# Substitutions in a nanobody designed against a clostridial DUF86 protein

The target is a DUF86 domain-containing protein from Clostridia.

Target sequence: MDDTFQVIQEKLVRMLEHINELKQLSSCTYEEYVHDIKLKYAIERLLQLIVDLALDINNMILAYLKRPPASDYFNSFIDLSEIGILDVDFAVKIAPASGLRNRLVHQYEKIDDKIVYNSVKMTIEDFSKYVDIISRYIGV

Starting nanobody (VHH), numbered sequentially along the chain: QLQLVESGGGLVQAGGSMRLSCAASGSVTDFASGWHRQAPGKQRELVAAIGENFTYYDDSVKGRFTISRDNTKNTVYLQMNSLKVEDTAVYYCARYSWLGPNSEYWGQGTQVTVSS

Computed backbone of the complex, before any changes:
Amino acid sequence: MDDTFQVIQEKLVRMLEHINELKQLSSCTYEEYVHDIKLKYAIERLLQLIVDLALDINNMILAYLKRPPASDYFNSFIDLSEIGILDVDFAVKIAPASGLRNRLVHQYEKIDDKIVYNSVKMTIEDFSKYVDIISRYIGV
Amino acid sequence: QLQLVESGGGLVQAGGSMRLSCAASGSVTDFASGWHRQAPGKQRELVAAIGENFTYYDDSVKGRFTISRDNTKNTVYLQMNSLKVEDTAVYYCARYSWLGPNSEYWGQGTQVTVSS
Repeated sequence: MDDTFQVIQEKLVRMLEHINELKQLSSCTYEEYVHDIKLKYAIERLLQLIVDLALDINNMILAYLKRPPASDYFNSFIDLSEIGILDVDFAVKIAPASGLRNRLVHQYEKIDDKIVYNSVKMTIEDFSKYVDIISRYIGV
Repeated sequence: QLQLVESGGGLVQAGGSMRLSCAASGSVTDFASGWHRQAPGKQRELVAAIGENFTYYDDSVKGRFTISRDNTKNTVYLQMNSLKVEDTAVYYCARYSWLGPNSEYWGQGTQVTVSS
């Protein structure tokens, strides 16, 4: 396996581990989420880690194919669709996750707790599909 | 809850032009928008999409259709020129946002019929 693909595979394993951790936490109610600061920070951190791993992988694939780095996090998903790795329908659906990630890392921006809580299910579903697609691309 | 309302569809002769509009009733940030179409007996297909710093067009419409948006009006447009009979379909606008209660929002659709 190419050294780049070996690193990508390791990042996919870490992403799947974080998705599984998020699944374990996803049984909480919205009221439990807003009133348990440890749970809130754990969910927010897992969401950030999952998206950051995908952004790293996107740019590693672009570099592997000798393509320019993406202009921003949103377009890293679109660039993968332009080269045929992601279906364009899926890419336009998942790319806005970069906006959630940006809001989670910027301490000066408040994000609605309901938006974060509701993003858990779509993160699990869409990034599990992302793992499947990229795994097939690199041959694992 | 975000609602999307399409307008501008109808009957047009081949070679003609038509502009579709998709107005959103609520605000969403960090989003992509798209126009899909579904012809009778076919699967729904993405025709055009727009977001920050990108546009996408299906090969069948490239050069004839233009997607645009006006964020001050919260509206996305599809300008359709040089229309062909095979463009006949129900056109749906979609909005994809990770910062709303759902990741996908869809309009009810507007019929576009291109007569020969």

All structures and binding outcomes described here are computed predictions, not measurements.

## W98E

Taken alone, the W98E variant is predicted to bind far less tightly than the starting design. In the binder's CDR3, Trp98 lies against a largely nonpolar helical surface formed by target Pro96, Ala97, Leu100, Met122, Thr123, Asp126 and Phe127. With glutamate, no reliable complex emerges, probably because a broad ring gives way to a negative charge that is costly to bury, particularly near target Asp126. The starting design remains the running best.

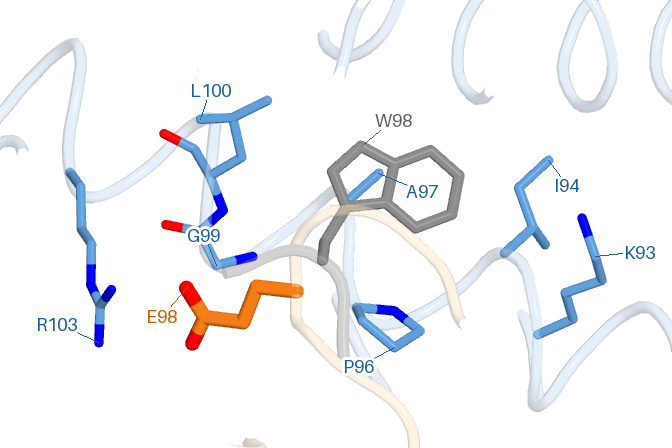
W98E, with the old side chain in gray, the new one in orange and target residues including Pro96, Ala97 and Leu100 in blue. Each close-up shows one of several predicted models, with close polar atoms joined by dashes; the description keeps to bonds found in a majority of the models.

## A32V

Judged against the running best, the A32V variant's predicted hold on the target is firmer. Ala32 in CDR1 only grazes target Phe74, Val92 and Pro96, whereas valine packs against Phe74 and Val92. The added methyl groups appear to fill a hydrophobic gap, outweighing the loss of packing between binder Glu104 and target Lys93. A32V is carried forward.

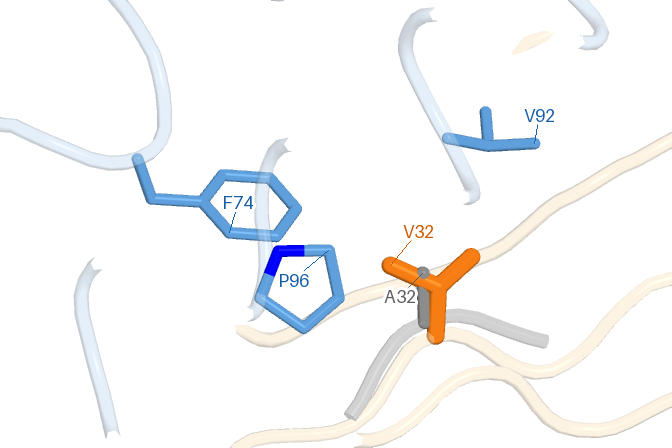
A32V beside target Phe74, Val92 and Pro96.

## Y56R+Y96G+L99E

If Y56R+Y96G+L99E is tested, it is expected to come out far behind the running best. Beforehand, binder Tyr56 rests on target Val88, binder Tyr96 on target Val92 and Lys93, and binder Leu99 on target Leu100 and Arg103. The variant cannot be placed on the target with confidence. Removing one packing side chain and giving the others a charge plausibly disrupts these contacts, although the individual effects cannot be separated.

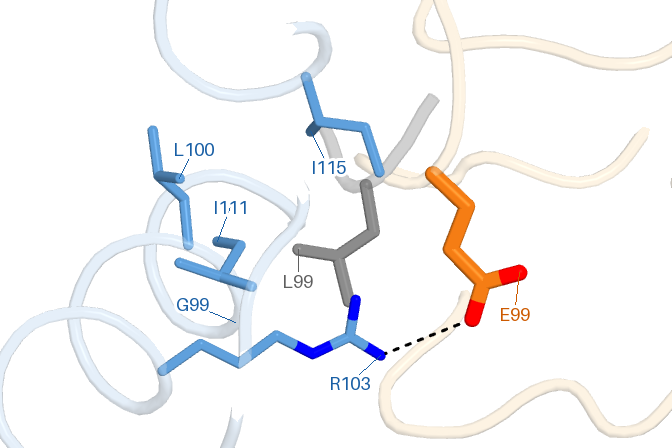
L99E with target residues including Leu100, Arg103 and Ile115.

## D30Y+Y56F+W98H

Once D30Y+Y56F+W98H is introduced, the binder is predicted to bind much more loosely. In the running best, binder Asp30 meets target Gly99 and binder Tyr56 meets target Val88, while binder Trp98 supplements its packing with a hydrogen bond to the backbone of target Lys93. The variant has no well-defined binding mode. Smaller, more polar histidine may cover the tryptophan site poorly, but the other substitutions could also contribute.

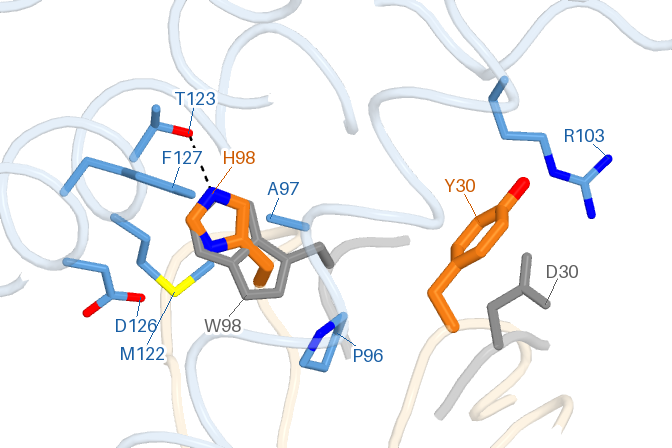
W98H and D30Y with target residues including Pro96, Arg103, Met122 and Asp126.

## N53V

According to the structural model, N53V greatly decreases binding to the target. Asn53 in CDR2 makes only glancing contact with target Asp72 and Asn75, yet the variant yields no dependable complex. Valine may suit these polar neighbours or the present loop shape less well, but the contacts do not explain so large a loss.

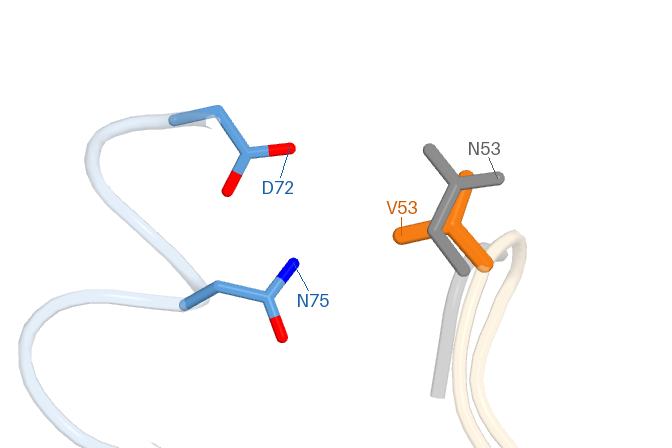
N53V laid onto the earlier design's pose, beside target Asp72 and Asn75.

## F54L

On its own, F54L is predicted to make the binder bind less tightly than the running best. Phe54 in CDR2 spans target Phe74, Ile78 and Val92. Leucine retains Phe74 and Ile78 but no longer packs against Val92, suggesting that this hydrophobic patch rewards the reach and flat face of the ring.

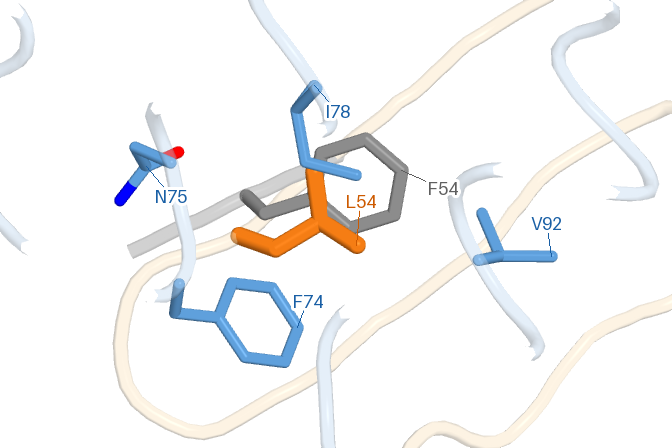
F54L beside target Phe74, Asn75, Ile78 and Val92.

## V32M+F54Y+S103W

Relative to the running best, the V32M+F54Y+S103W variant's modelled hold is far looser. Binder Val32 and Phe54 share the patch around target Phe74 and Val92, and binder Ser103 sits against target Met122. Each substitution adds bulk at an existing contact, and the variant's position on the target becomes uncertain. Crowding is a reasonable inference, though it cannot be assigned to any one site.

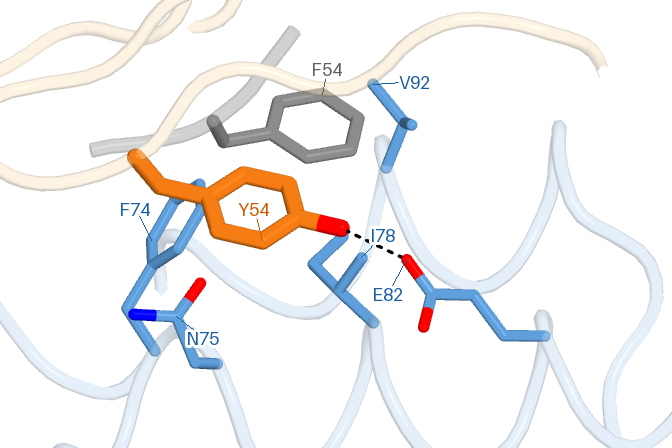
F54Y with target residues including Phe74, Ile78, Glu82 and Val92.

## W98Y

In a test, W98Y is expected to come out ahead of the running best. Like tryptophan, binder Tyr98 packs against target Pro96, Ala97, Leu100, Met122 and Thr123. It gives up target Phe127 and the hydrogen bond to the Lys93 backbone, but forms hydrogen bonds to target Asp126 and the Met122 backbone. A ring tipped with a hydroxyl seems well matched to this nonpolar site with polar groups at its edge. Elsewhere, binder Leu99 gains contact with target Ile115, and binder Glu104 loses its salt bridge to target Lys93. W98Y joins A32V in the running best.

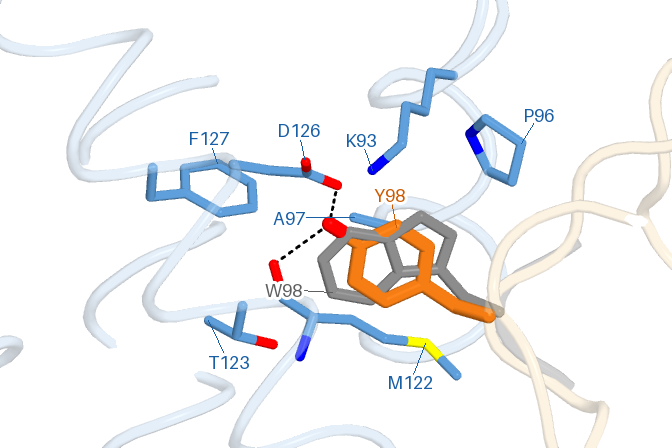
W98Y with target residues including Pro96, Met122, Asp126 and Phe127.

## N53V

Once N53V is made in the design carrying Tyr98, the binder is predicted to bind more loosely. Both asparagine and valine merely brush target Asp72 and Asn75, so the contacts offer no clear cause. The direction agrees with the earlier N53V variant, though the penalty is smaller.

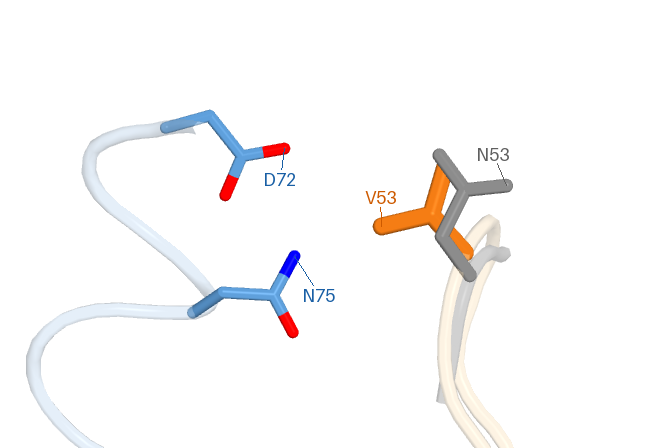
N53V beside target Asp72 and Asn75.

## Y96F

In the structural model, Y96F leaves binding essentially unaffected. Either ring at this CDR3 position lies against target Val92 and Lys93, which suggests that the ring supplies the contact and the hydroxyl adds little. The running best keeps Tyr96.

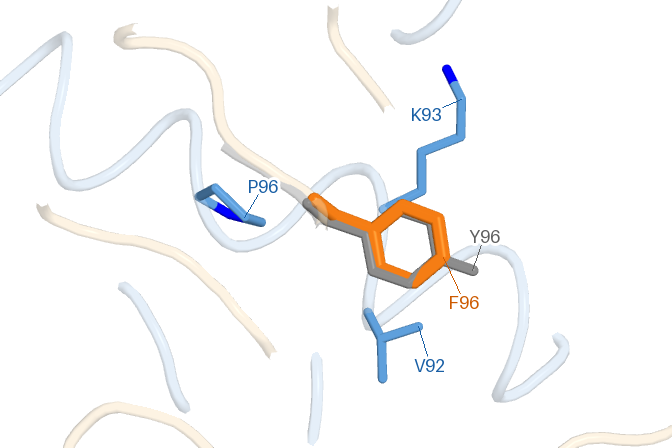
Y96F beside target Val92, Lys93 and Pro96.

## T55K+S97D+S103Y

Taken as a whole, the T55K+S97D+S103Y variant is predicted to bind far less tightly than the running best. Binder position 55 has no persistent target contact before or after. Binder Asp97 loses the serine's light touch on target Pro96 and Met122, while binder Tyr103 maintains packing against Met122.

Further losses occur at unchanged positions. Target Arg103 loses its hydrogen bond with binder Thr29 and its salt bridge with binder Asp30, and binder Tyr98 no longer bonds to the backbone of target Met122. The substitutions may together displace the binding loops.

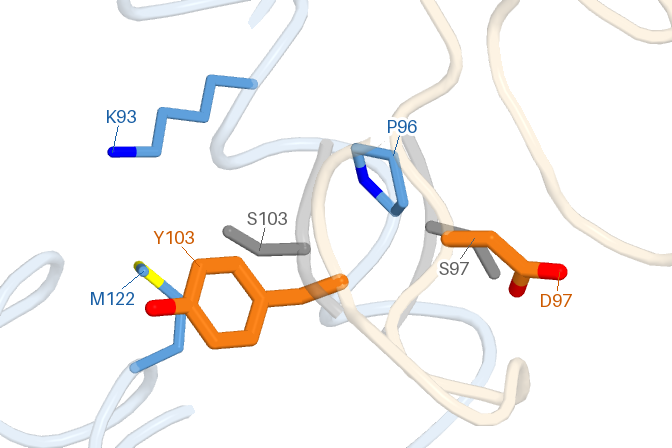
S103Y and S97D beside target Lys93, Pro96 and Met122.

## A49S+Y98R+S103F

Judged against the running best, the A49S+Y98R+S103F variant's computed hold is much looser. Before substitution, binder Ala49 scarcely reaches target Val92, binder Ser103 contacts target Met122, and binder Tyr98 provides extensive packing and hydrogen bonding. No convincing bound arrangement remains. Placing charged arginine in the mostly nonpolar tyrosine site is a likely cause, but this variant does not isolate it.

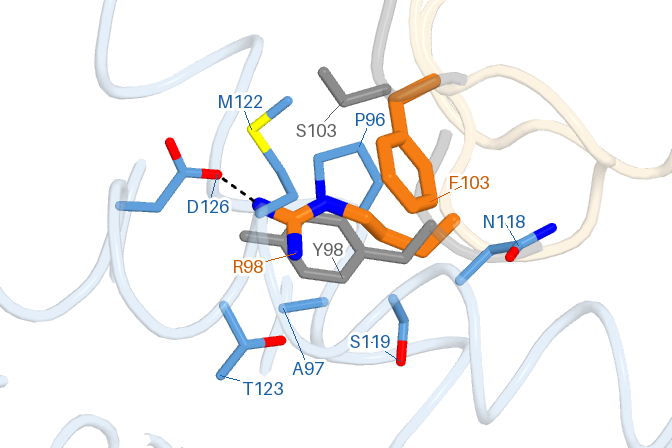
Y98R and S103F with target residues including Pro96, Met122 and Asp126.

## A49D+F54R+E104R

If A49D+F54R+E104R is tested, it is expected to fall far behind the running best. Binder Phe54 normally covers target Phe74, Ile78 and Val92, with binder Ala49 just touching Val92 and binder Glu104 just touching target Lys93. The variant finds no trustworthy orientation. Charges in and beside the hydrophobic patch are probably unfavorable, and the charge reversal near the lysine may add to the cost.

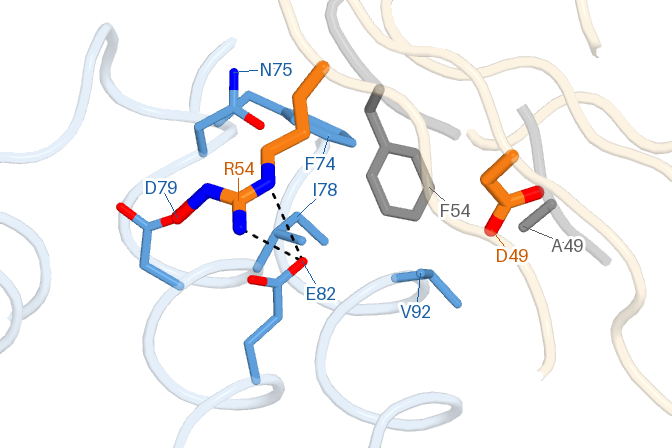
F54R and A49D with target residues including Phe74, Ile78 and Val92.

## E104R

With E104R alone in place, the binder is predicted to bind more loosely. Glu104 in CDR3 makes marginal contact with target Lys93, and arginine makes equally marginal contact with target Asp89 and Lys93. An acidic side chain may be preferred near the lysine even without a stable salt bridge. The loss is smaller than in the preceding variant, implying that A49D, F54R or both contribute there.

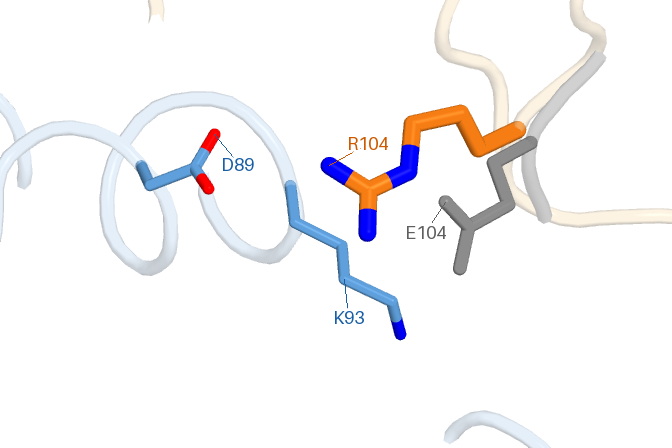
E104R beside target Asp89 and Lys93.

## Y98I

According to the structural model, Y98I sharply decreases binding. It removes the binder ring that lies across target Pro96, Ala97, Leu100, Met122 and Thr123, along with the hydroxyl available to target Asp126, and no credible complex results. Hydrophobicity alone appears insufficient here, since short, branched isoleucine lacks the reach and flat surface shared by tyrosine and tryptophan.

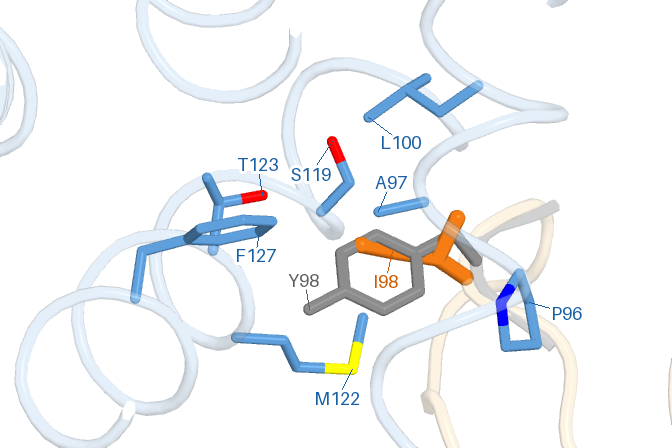
Y98I with target residues including Pro96, Leu100, Met122 and Thr123.

## N53L+Y96W+P101Y

Taken together, N53L+Y96W+P101Y is predicted to give far weaker binding than the running best. Binder Leu53 packs against target Asn102, whereas asparagine skims target Asp72 and Asn75. Binder Trp96 keeps target Val92 but exchanges Lys93 for Pro96. At binder position 101, faint contacts with target Asn118 and Met122 become faint contacts with Ile115 and Met122. The changed partners may reflect altered loop geometry from added bulk or the loss of proline, but they do not single out a cause.

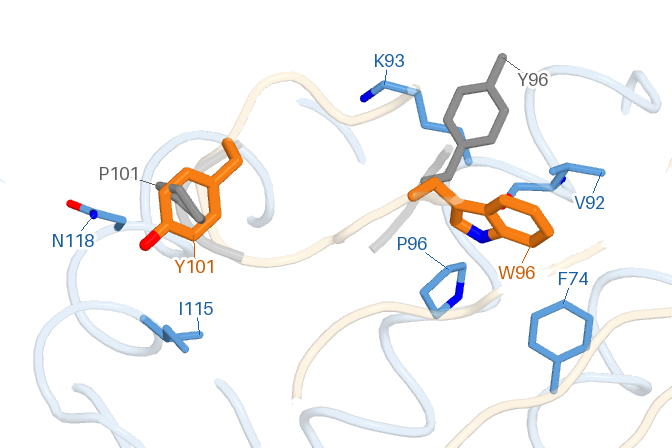
Y96W and P101Y with target residues including Val92, Pro96, Ile115 and Asn118.

## G51N+N53V+S97T

Compared with the running best, the G51N+N53V+S97T variant's predicted hold is firmer. Binder Gly51 has no lasting target contact, but Asn51 packs against target Phe74. Binder Val53 now also meets that ring and makes a backbone hydrogen bond to target Asn75. Binder Thr97, like serine, only brushes target Pro96 and Met122, and the salt bridge from binder Asp30 to target Arg103 is lost.

Because N53V alone is unfavorable in both backgrounds examined, its effect seems to depend on its companions. Replacing Gly51 may reshape CDR2 so that valine reaches the hydrophobic patch, although neither G51N nor S97T is examined alone. All three substitutions are carried forward.

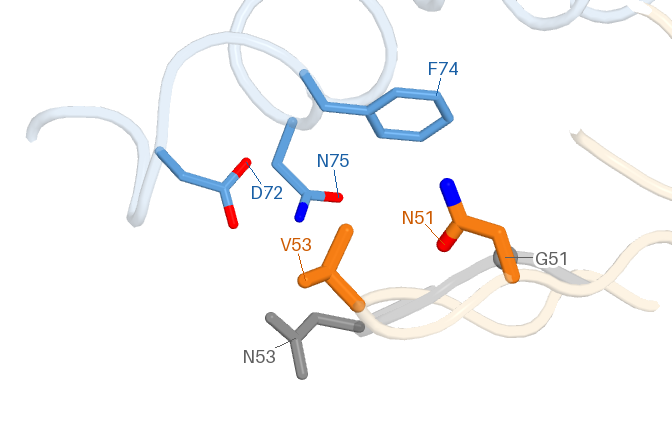
N53V and G51N beside target Asp72, Phe74 and Asn75.

## T29S+N51S+Y56A

If T29S+N51S+Y56A is tested, it is expected to finish far behind the running best. Binder Ser29 loses the threonine's slight contact with target Arg103, binder Ser51 still packs against target Phe74, and binder Ala56 hardly reaches target Val88, which tyrosine covers. Binder Val32 gains packing with target Val92 and Pro96, but binder Leu46 leaves Val92 and binder Val53 loses its backbone hydrogen bond to target Asn75. Removal of the ring and a shift in CDR2 could both contribute, and the variant is not kept.

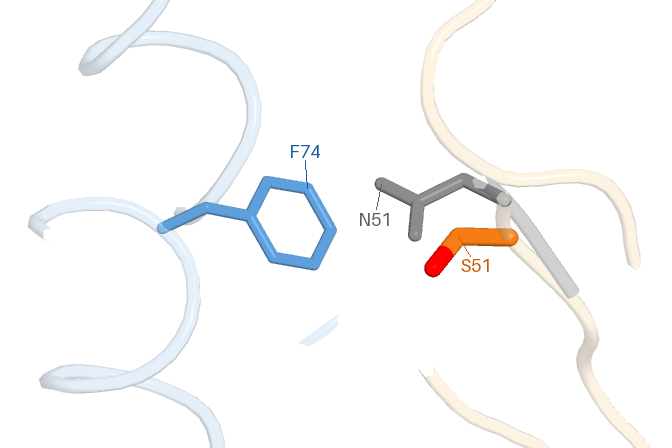
N51S beside target Phe74.

## The resulting design

The best design overall carries A32V+G51N+N53V+S97T+W98Y. It is predicted to bind far more tightly than the starting design, and its interface is modelled with confidence.

Final sequence: QLQLVESGGGLVQAGGSMRLSCAASGSVTDFVSGWHRQAPGKQRELVAAINEVFTYYDDSVKGRFTISRDNTKNTVYLQMNSLKVEDTAVYYCARYTYLGPNSEYWGQGTQVTVSS

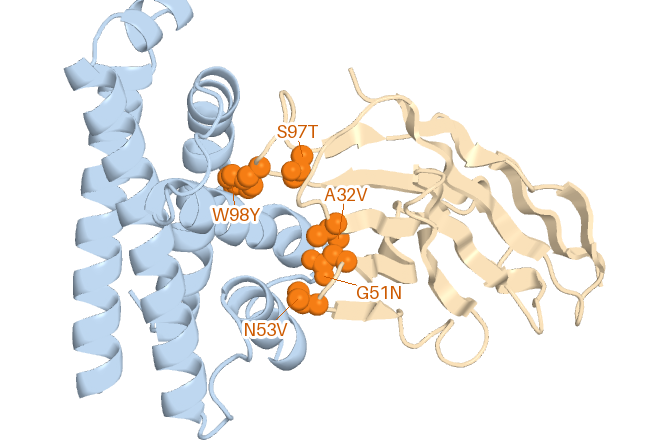
The whole final complex, with the target in pale blue, the binder in pale orange and side chains that differ from the start as orange spheres.

## What the predictions favor

The predictions favor close packing on two largely nonpolar regions of the target's helices. The first, around target Pro96, Leu100 and Met122, calls for a large aromatic residue at binder position 98. Tyrosine fares best, probably because it combines packing with hydrogen bonds to target Asp126 and the Met122 backbone. Binder Leu99 and Ser103 flank this site, though neither is varied alone.

The second region comprises target Phe74, Ile78, Val88 and Val92. On the binder it favors valine over alanine at 32, phenylalanine over leucine at 54, and Val53 when accompanied by Asn51 and Thr97. Binder Leu46 and Tyr56 cover target Val88. Near target Lys93, binder position 96 accepts either tyrosine or phenylalanine, and glutamate is preferred to arginine at 104.

The predictions argue most directly against glutamate or isoleucine at binder position 98, and against N53V on its own. Combined substitutions also caution against charging the nonpolar contacts, removing the rings at binder positions 56 and 96, or enlarging several packed side chains at once. Peripheral salt bridges appear more expendable, since predicted binding can improve even as they are lost.